# Fitting a nanobody to a Gordonia protein

How can a binder cover hydrophobic side chains while also satisfying the charges and backbone groups among them? That is the problem at this site on the target, a putative restriction endonuclease domain-containing protein from Gordonia.

Target sequence: MKVLPEFEVVLNADYRPTIRVPDLVVCRRNAGGRSLVARDVLLAVEIVSPSSRRVDHVTKREEYAAAGIQDYWIVDLDREVRLTALTLTKDGYDEVAATGEFFSDKPFPMRLDLHSLTT

Starting nanobody: QVQLQESGGGLVQAGGSLRLSCTASGRTSSSMVLGWFRQAPGKDREFVAAIVGREVGTDNAGSVKGRFTISRDNAKNTVYLQMNSLKPEDTAVYYCAALVFSVGDELDLKLYWGQGTQVTVSS

Predicted structure:
Amino acid sequence: MKVLPEFEVVLNADYRPTIRVPDLVVCRRNAGGRSLVARDVLLAVEIVSPSSRRVDHVTKREEYAAAGIQDYWIVDLDREVRLTALTLTKDGYDEVAATGEFFSDKPFPMRLDLHSLTT
Amino acid sequence: QVQLQESGGGLVQAGGSLRLSCTASGRTSSSMVLGWFRQAPGKDREFVAAIVGREVGTDNAGSVKGRFTISRDNAKNTVYLQMNSLKPEDTAVYYCAALVFSVGDELDLKLYWGQGTQVTVSS
């Protein structure tokens, strides 16, 4: 798998396609070309600040869920760096992690350490 | 491992300008998120600005909006914070931060911090 910054993702392919550019996307190594389609996205990552939090959290959450993006991380850059990990269910996204250290083996092995402060 | 080196801090009169630089070295990637936080004496650390390619945000509670600009030189793995119209309230230690994805048998996400650079704005 590979990580692509600011890469176009086609959320639907209708006559008026919805295209979004996540701050980061994790996809299969051989996926891509000029853009990705939603099924190629293993994880979408959005980086939010206090000024952008409401828009990114609500609008993109609904759009990514409708497109079937299975995993979606919101990395919050406020006083502390925090993570909200969202996993898609039949009823929309469920929150499965929040802050600090995080480990999951679904949909693939993931490890997070946001506590470190290098001095 | 990723190392972050800040520079450009110092003493400046109110209304003046400074440009902070932070250079990342070691196991860097083009996908890392680079940013700035600051911590004033007796206060919690707060977000200032971050960039991954296009702007992620520079509007922290309105206090720095329009005065600070973040930019990135990908060839040098360097992020810059241009600080204009400085106020005494901007006095703080400014920390560079990097959020780095590592891809192998698993996806690792790690947060690295620089040592900090002091910015002091005198009235």
């Amino acid at each position: 798998m590979k990580v692509l910054p600011e890469f176009e993702v086609v959320l639907n392919a209708d006559y008026r396609p919805t295209i979004r550019v996540p701050d980061l996307v994790v996809c299969r190594r051989n996926a891509g070309g000029r853009s990705l389609v939603a099924r190629d996205v293993l994880l979408a990552v959005e980086i939010v600040s206090p000024s952008s939090r409401r828009v990114d959290h609500v609008t993109k959450r609904e759009e990514y869920a409708a497109a079937g993006i299975q995993d979606y991380w919101i990395v919050d850059l406020d006083r502390e760096v925090r993570l909200t990990a969202l996993t898609l269910t039949k009823d929309g996204y469920d929150e499965v992690a929040a802050t600090g250290e995080f480990f999951s083996d679904k949909p693939f092995p993931m490890r997070l350490d946001l506590h470190s402060l290098t001095t | 491992q990723v190392q972050l080196q800040e520079s450009g801090g110092g003493l400046v009169q109110a209304g003046g300008s400074l440009r902070l630089s932070c250079t990342a070295s070691g196991r860097t990637s083009s996908s890392m998120v680079l940013g700035w936080f600051r911590q004033a004496p007796g206060k919690d650390r707060e977000f200032v600005a971050a960039i991954v390619g296009r702007e992620v945000g520079t509007d922290n509670a309105g206090s720095v909006k329009g005065r600070f600009t973040i930019s990135r030189d990908n060839a040098k793995n360097t992020v810059y914070l241009q600080m204009n119209s400085l106020k005494p309230e901007d006095t703080a230690v400014y920390y560079c931060a990097a959020l780095v994805f590592s891809v192998g048998d698993e996806l690792d996400l790690k947060l690295y911090w620089g040592q900090g650079t002091q910015v002091t704005v005198s009235s």

All structures and changes in binding are computed predictions, not measurements. Each round mutates the template, the best nanobody so far. Numbering is sequential along each chain, and residues belong to the binder unless marked as the target's.

## Round 1: V33P + L109T

Problem: Is V33P + L109T harmful or helpful to the complex?

Solution: Very harmful, as modelled. Originally, V33 in CDR1 touches target I47, while L109 in CDR3 lies against target W73 and L112 and pairs backbones with target R111 and D113. The mutant cannot be placed reliably, so its contacts are unknown.

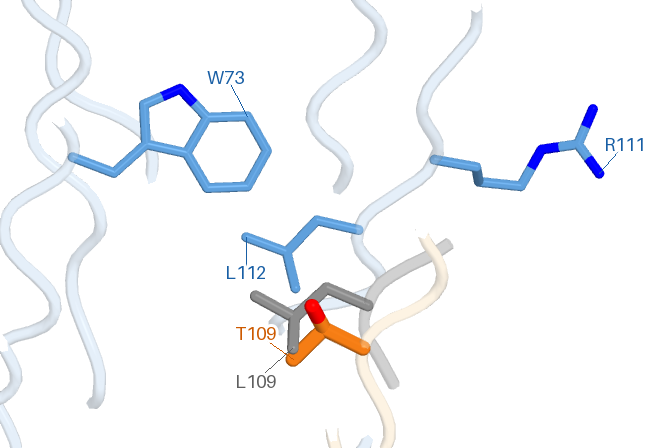
L109T beside target W73, R111 and L112, with the old side chain gray, the new one orange and target residues blue. Only one of the repeated predictions is pictured each time, with dashes for its possible hydrogen bonds; the text counts only contacts that most of the models share.

## Round 2: V103H + L109E

Problem: Does V103H + L109E weaken or strengthen binding?

Solution: It greatly weakens predicted binding. V103 in CDR3 normally meets target M1, but again no dependable pose emerges. A charge at 109 plausibly suits its hydrophobic neighbours poorly, though either mutation could be responsible.

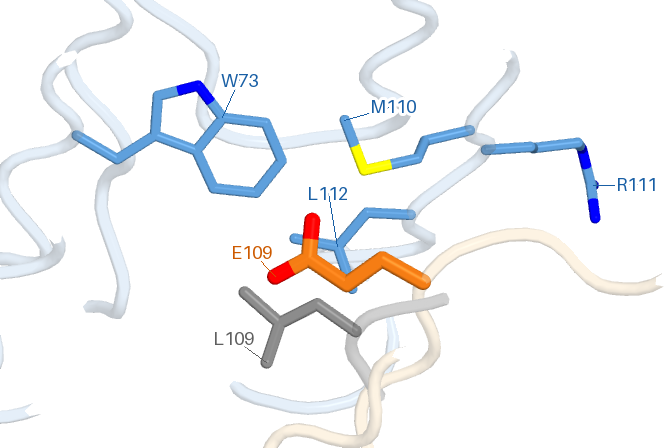
L109E with target W73, M110, R111 and L112.

## Round 3: L109F + L111F

Problem: Determine whether binding rises after L109F + L111F.

Solution: No, predicted binding falls sharply. L111 in CDR3 rests against target V81 and L114. Both replacements are hydrophobic, which suggests trouble with size or shape, but the pose is too uncertain to tell.

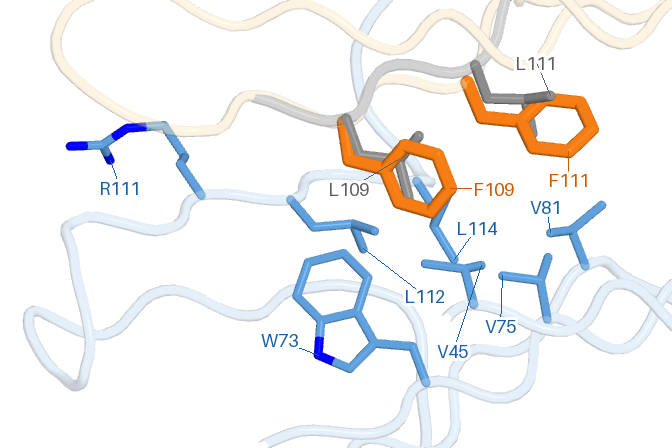
L109F + L111F among target W73, V75, V81, L112 and L114.

## Round 4: G53H + F101L

Problem: Is G53H + F101L harmful or helpful?

Solution: Helpful, by prediction, and this becomes the template. In CDR2, H53 trades a backbone hydrogen bond to target E6 for packing against target P5 and E6. In CDR3, L101 keeps target L24 and exchanges target V45 for V3. Elsewhere, Y95 reaches target L117 and K110 reaches target D113. Either mutation may improve the fit.

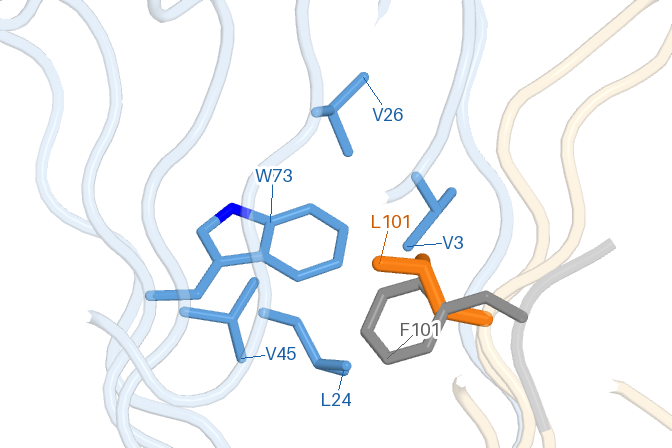
F101L near target V3, L24 and V45.

## Round 5: E55R + G57I + L107I

Problem: Does E55R + G57I + L107I weaken or strengthen binding?

Solution: It strengthens predicted binding, and all three carry forward. CDR2 positions 55 and 57 previously lack lasting contacts. Now R55 forms a salt bridge with target D23 and hydrogen-bonds to target E6 and I47, while I57 covers target I47. In CDR3, I107 keeps its backbone pairing and swaps target M110 for M1 and L43. Removing a negative charge near an acidic patch may help, but no mutation is isolated.

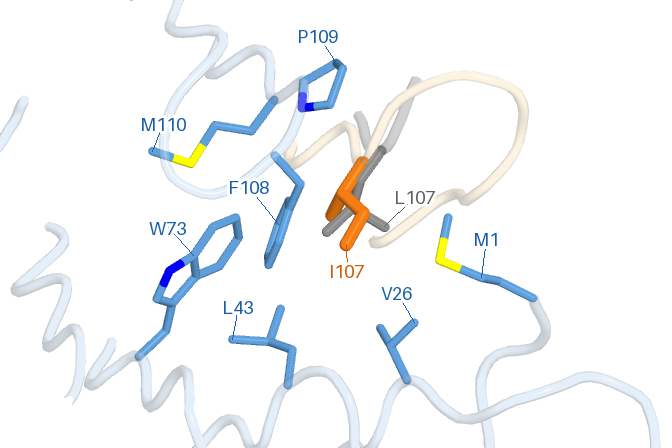
L107I among target M1, V26, L43, W73 and F108.

## Round 6: V52Y + R55Y

Problem: Determine whether binding rises after V52Y + R55Y.

Solution: No, computed binding drops steeply. Y52 gains a hydrogen bond to target D23, but the salt bridge disappears, as do the backbone hydrogen bonds from 53–55 to target E6. The bulky rings probably disturb how CDR2 sits.

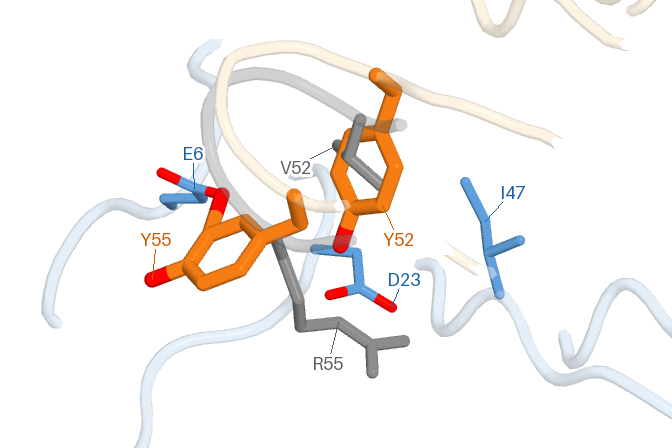
V52Y + R55Y with target E6, D23 and I47.

## Round 7: D108S + K110L

Problem: Is D108S + K110L harmful or helpful?

Solution: Neither; the prediction is roughly neutral, and the template stays. In CDR3, S108 and L110 make fuller contact with target R111 and D113, respectively. Perhaps offsetting this, E106 loses its salt bridge to target R111, and I107 leaves target V26 and L43.

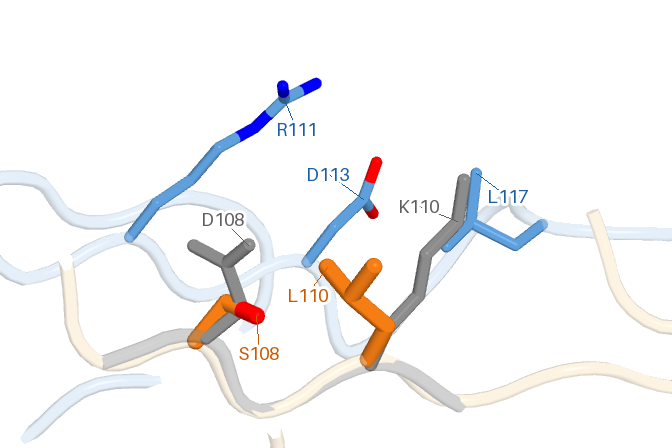
D108S + K110L beside target R111, D113 and L117.

## Round 8: H53A + S102T + D105Y

Problem: Does H53A + S102T + D105Y weaken or strengthen binding?

Solution: Neither; predicted binding is steady, and nothing is kept. A53 preserves the contacts with target P5 and E6, suggesting that the histidine ring is dispensable. CDR3 positions 102 and 105 have little or no contact, before or after.

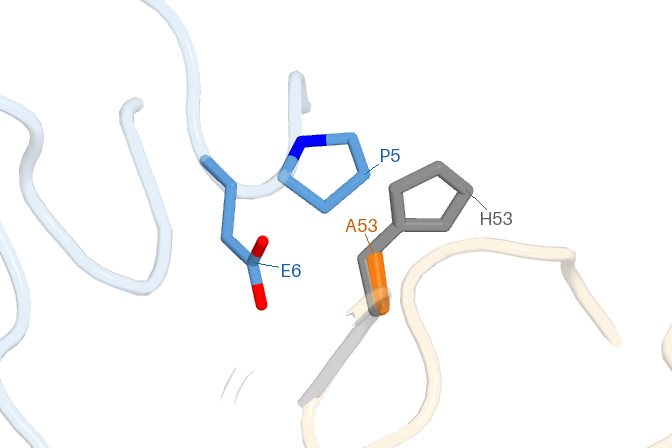
H53A next to target P5 and E6.

## Round 9: A50P + I57L + L109F

Problem: Determine whether binding rises after A50P + I57L + L109F.

Solution: No, modelled binding falls heavily. The pose shifts, P50 in CDR2 remains peripheral, and L57 loses target I47. F109 moves from target W73 and L114 to V75 and L117, and its backbone pairing disappears. Together with round 3, this suggests that a ring fits poorly here.

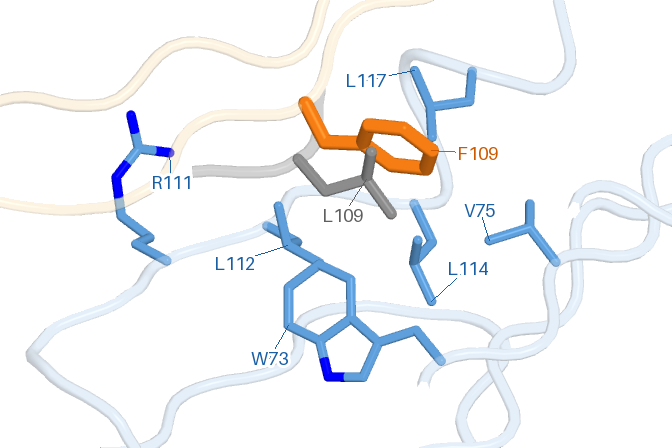
L109F among target W73, V75, L112, L114 and L117.

## Round 10: R55Q + L99I

Problem: Is R55Q + L99I harmful or helpful?

Solution: Neither, by prediction, so the template stands. In a shifted pose, Q55 keeps its backbone hydrogen bond to target E6 but loses target D23 and I47. In CDR3, I99 only grazes target V75, which leucine covers. The salt bridge to target D23 appears nonessential.

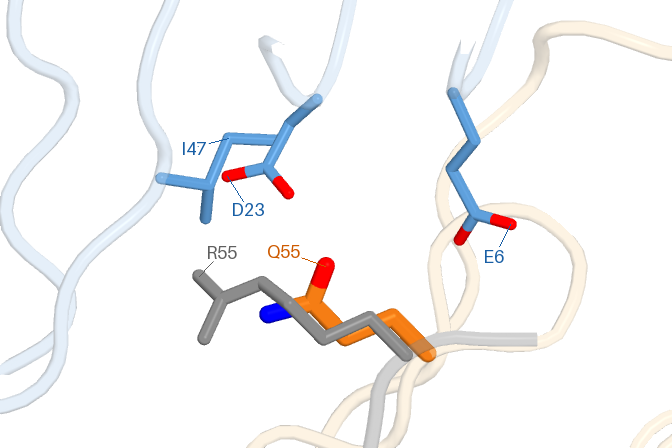
R55Q with target E6, D23 and I47.

## Round 11: R54Q + R55Q + V103R

Problem: Does R54Q + R55Q + V103R weaken or strengthen binding?

Solution: It weakens predicted binding severely. Both glutamines keep backbone hydrogen bonds to target E6, though the salt bridge goes. V103 contacts target M1, K2, V3 and V26, whereas R103 retains only target M1. Since round 10 tolerates R55Q, suspicion falls on this lost packing or on CDR2 losing both positive charges.

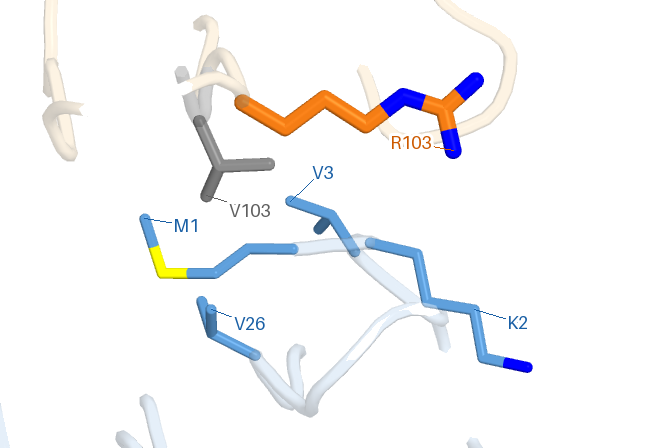
V103R near target M1, K2, V3 and V26.

## Round 12: D105L + K110F

Problem: Determine whether binding rises after D105L + K110F.

Solution: No, predicted binding stays flat, and neither is adopted. The pose changes: L105 pairs backbones with target L114 and F110 meets target P107, while I107 loses target F108. Gains and losses may cancel.

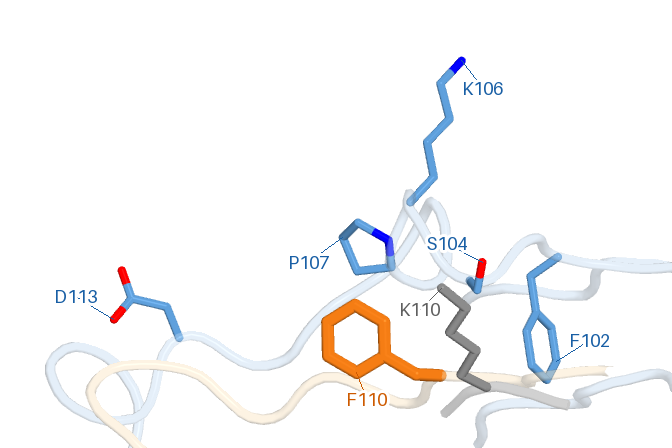
K110F with target F102, P107 and D113.

## Round 13: D105P + D108T

Problem: Is D105P + D108T harmful or helpful?

Solution: Helpful, as computed, and both join the template. Like the aspartates, P105 only brushes target P109, and T108 target R111, so contacts do not explain the gain. Proline might stiffen CDR3, and threonine might favor its extended backbone.

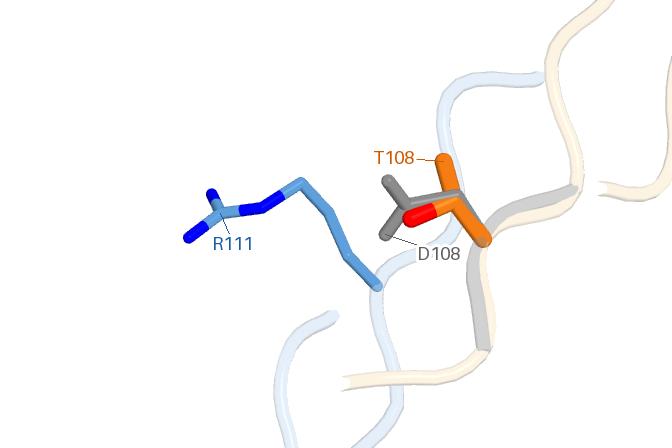
D108T beside target R111.

## Round 14: L99R + L111Y

Problem: Does L99R + L111Y weaken or strengthen binding?

Solution: It weakens modelled binding greatly. R99 moves from target V75 to L77. Y111 adds target L117 but loses its backbone pairing with target D113, and framework R45 and Y95 also lose contacts. Charge, bulk or both probably disrupt this hydrophobic patch.

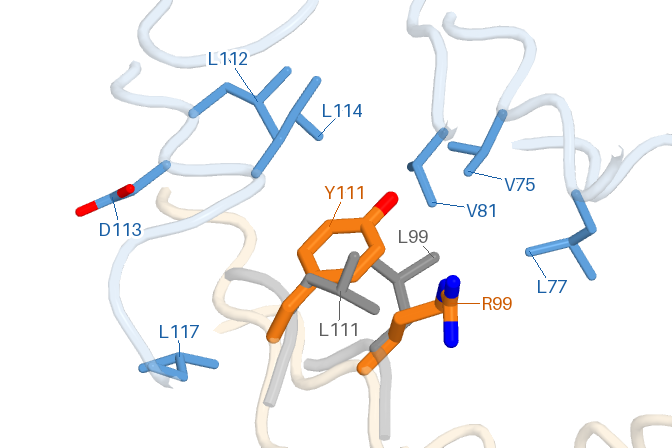
L99R + L111Y among target V75, L77, V81, D113 and L114.

## Round 15: R55K + L111T

Problem: Determine whether binding rises after R55K + L111T.

Solution: No, predicted binding falls. K55 keeps the salt bridge but loses the hydrogen bond to the backbone of target I47. T111 retains leucine's partners and adds a hydrogen bond to target H115. Since round 10 tolerates losing the bond to target I47, poorer hydrophobic coverage by the small, polar threonine is a plausible cause.

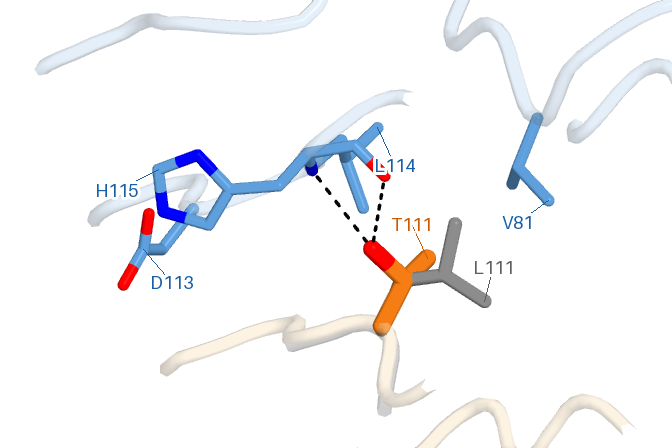
L111T with target V81, D113, L114 and H115.

## Round 16: S31Q + R54L + L101F

Problem: Is S31Q + R54L + L101F harmful or helpful?

Solution: Harmful, by prediction. Q31 in CDR1 adds target V3, and L54 keeps its backbone hydrogen bond to target E6. F101 exchanges target V3 and V26 for V45 and W73. A preference for leucine at 101 would agree with round 4, but losing the charge of R54 may also matter.

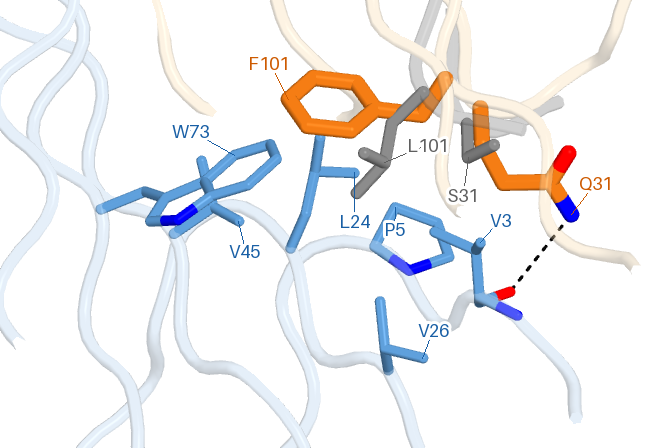
S31Q + L101F near target V3, P5, L24, V45 and W73.

## What this target wants

The best design comes from round 13 and is predicted to bind far better than the start. It carries G53H + E55R + G57I + F101L + D105P + L107I + D108T.

Final sequence: QVQLQESGGGLVQAGGSLRLSCTASGRTSSSMVLGWFRQAPGKDREFVAAIVHRRVITDNAGSVKGRFTISRDNAKNTVYLQMNSLKPEDTAVYYCAALVLSVGPEITLKLYWGQGTQVTVSS

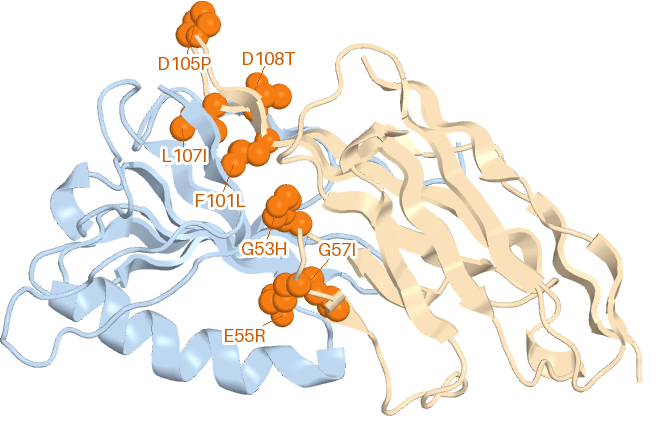
The final complex, with the target pale blue, the binder pale orange and side chains that differ from the start as orange spheres.

Because mutations always come in groups, single-position preferences are inferences. The predictions favor a CDR3 whose backbone pairs with target P109, R111 and D113, placing aliphatic I107, L109 and L111 against the patch around target W73, V81 and L114. They also favor aliphatic residues at 99, 101 and 103. Positions 105, 108 and 110 tolerate variety, with P105 and T108 together faring best.

In CDR2, the predictions favor backbone hydrogen bonds from 53–55 to target E6, some positive charge near target E6 and D23, and isoleucine at 57 over target I47. They argue against paired tyrosines at 52 and 55, arginine at 99 or 103, and aromatic or polar replacements at 109 and 111.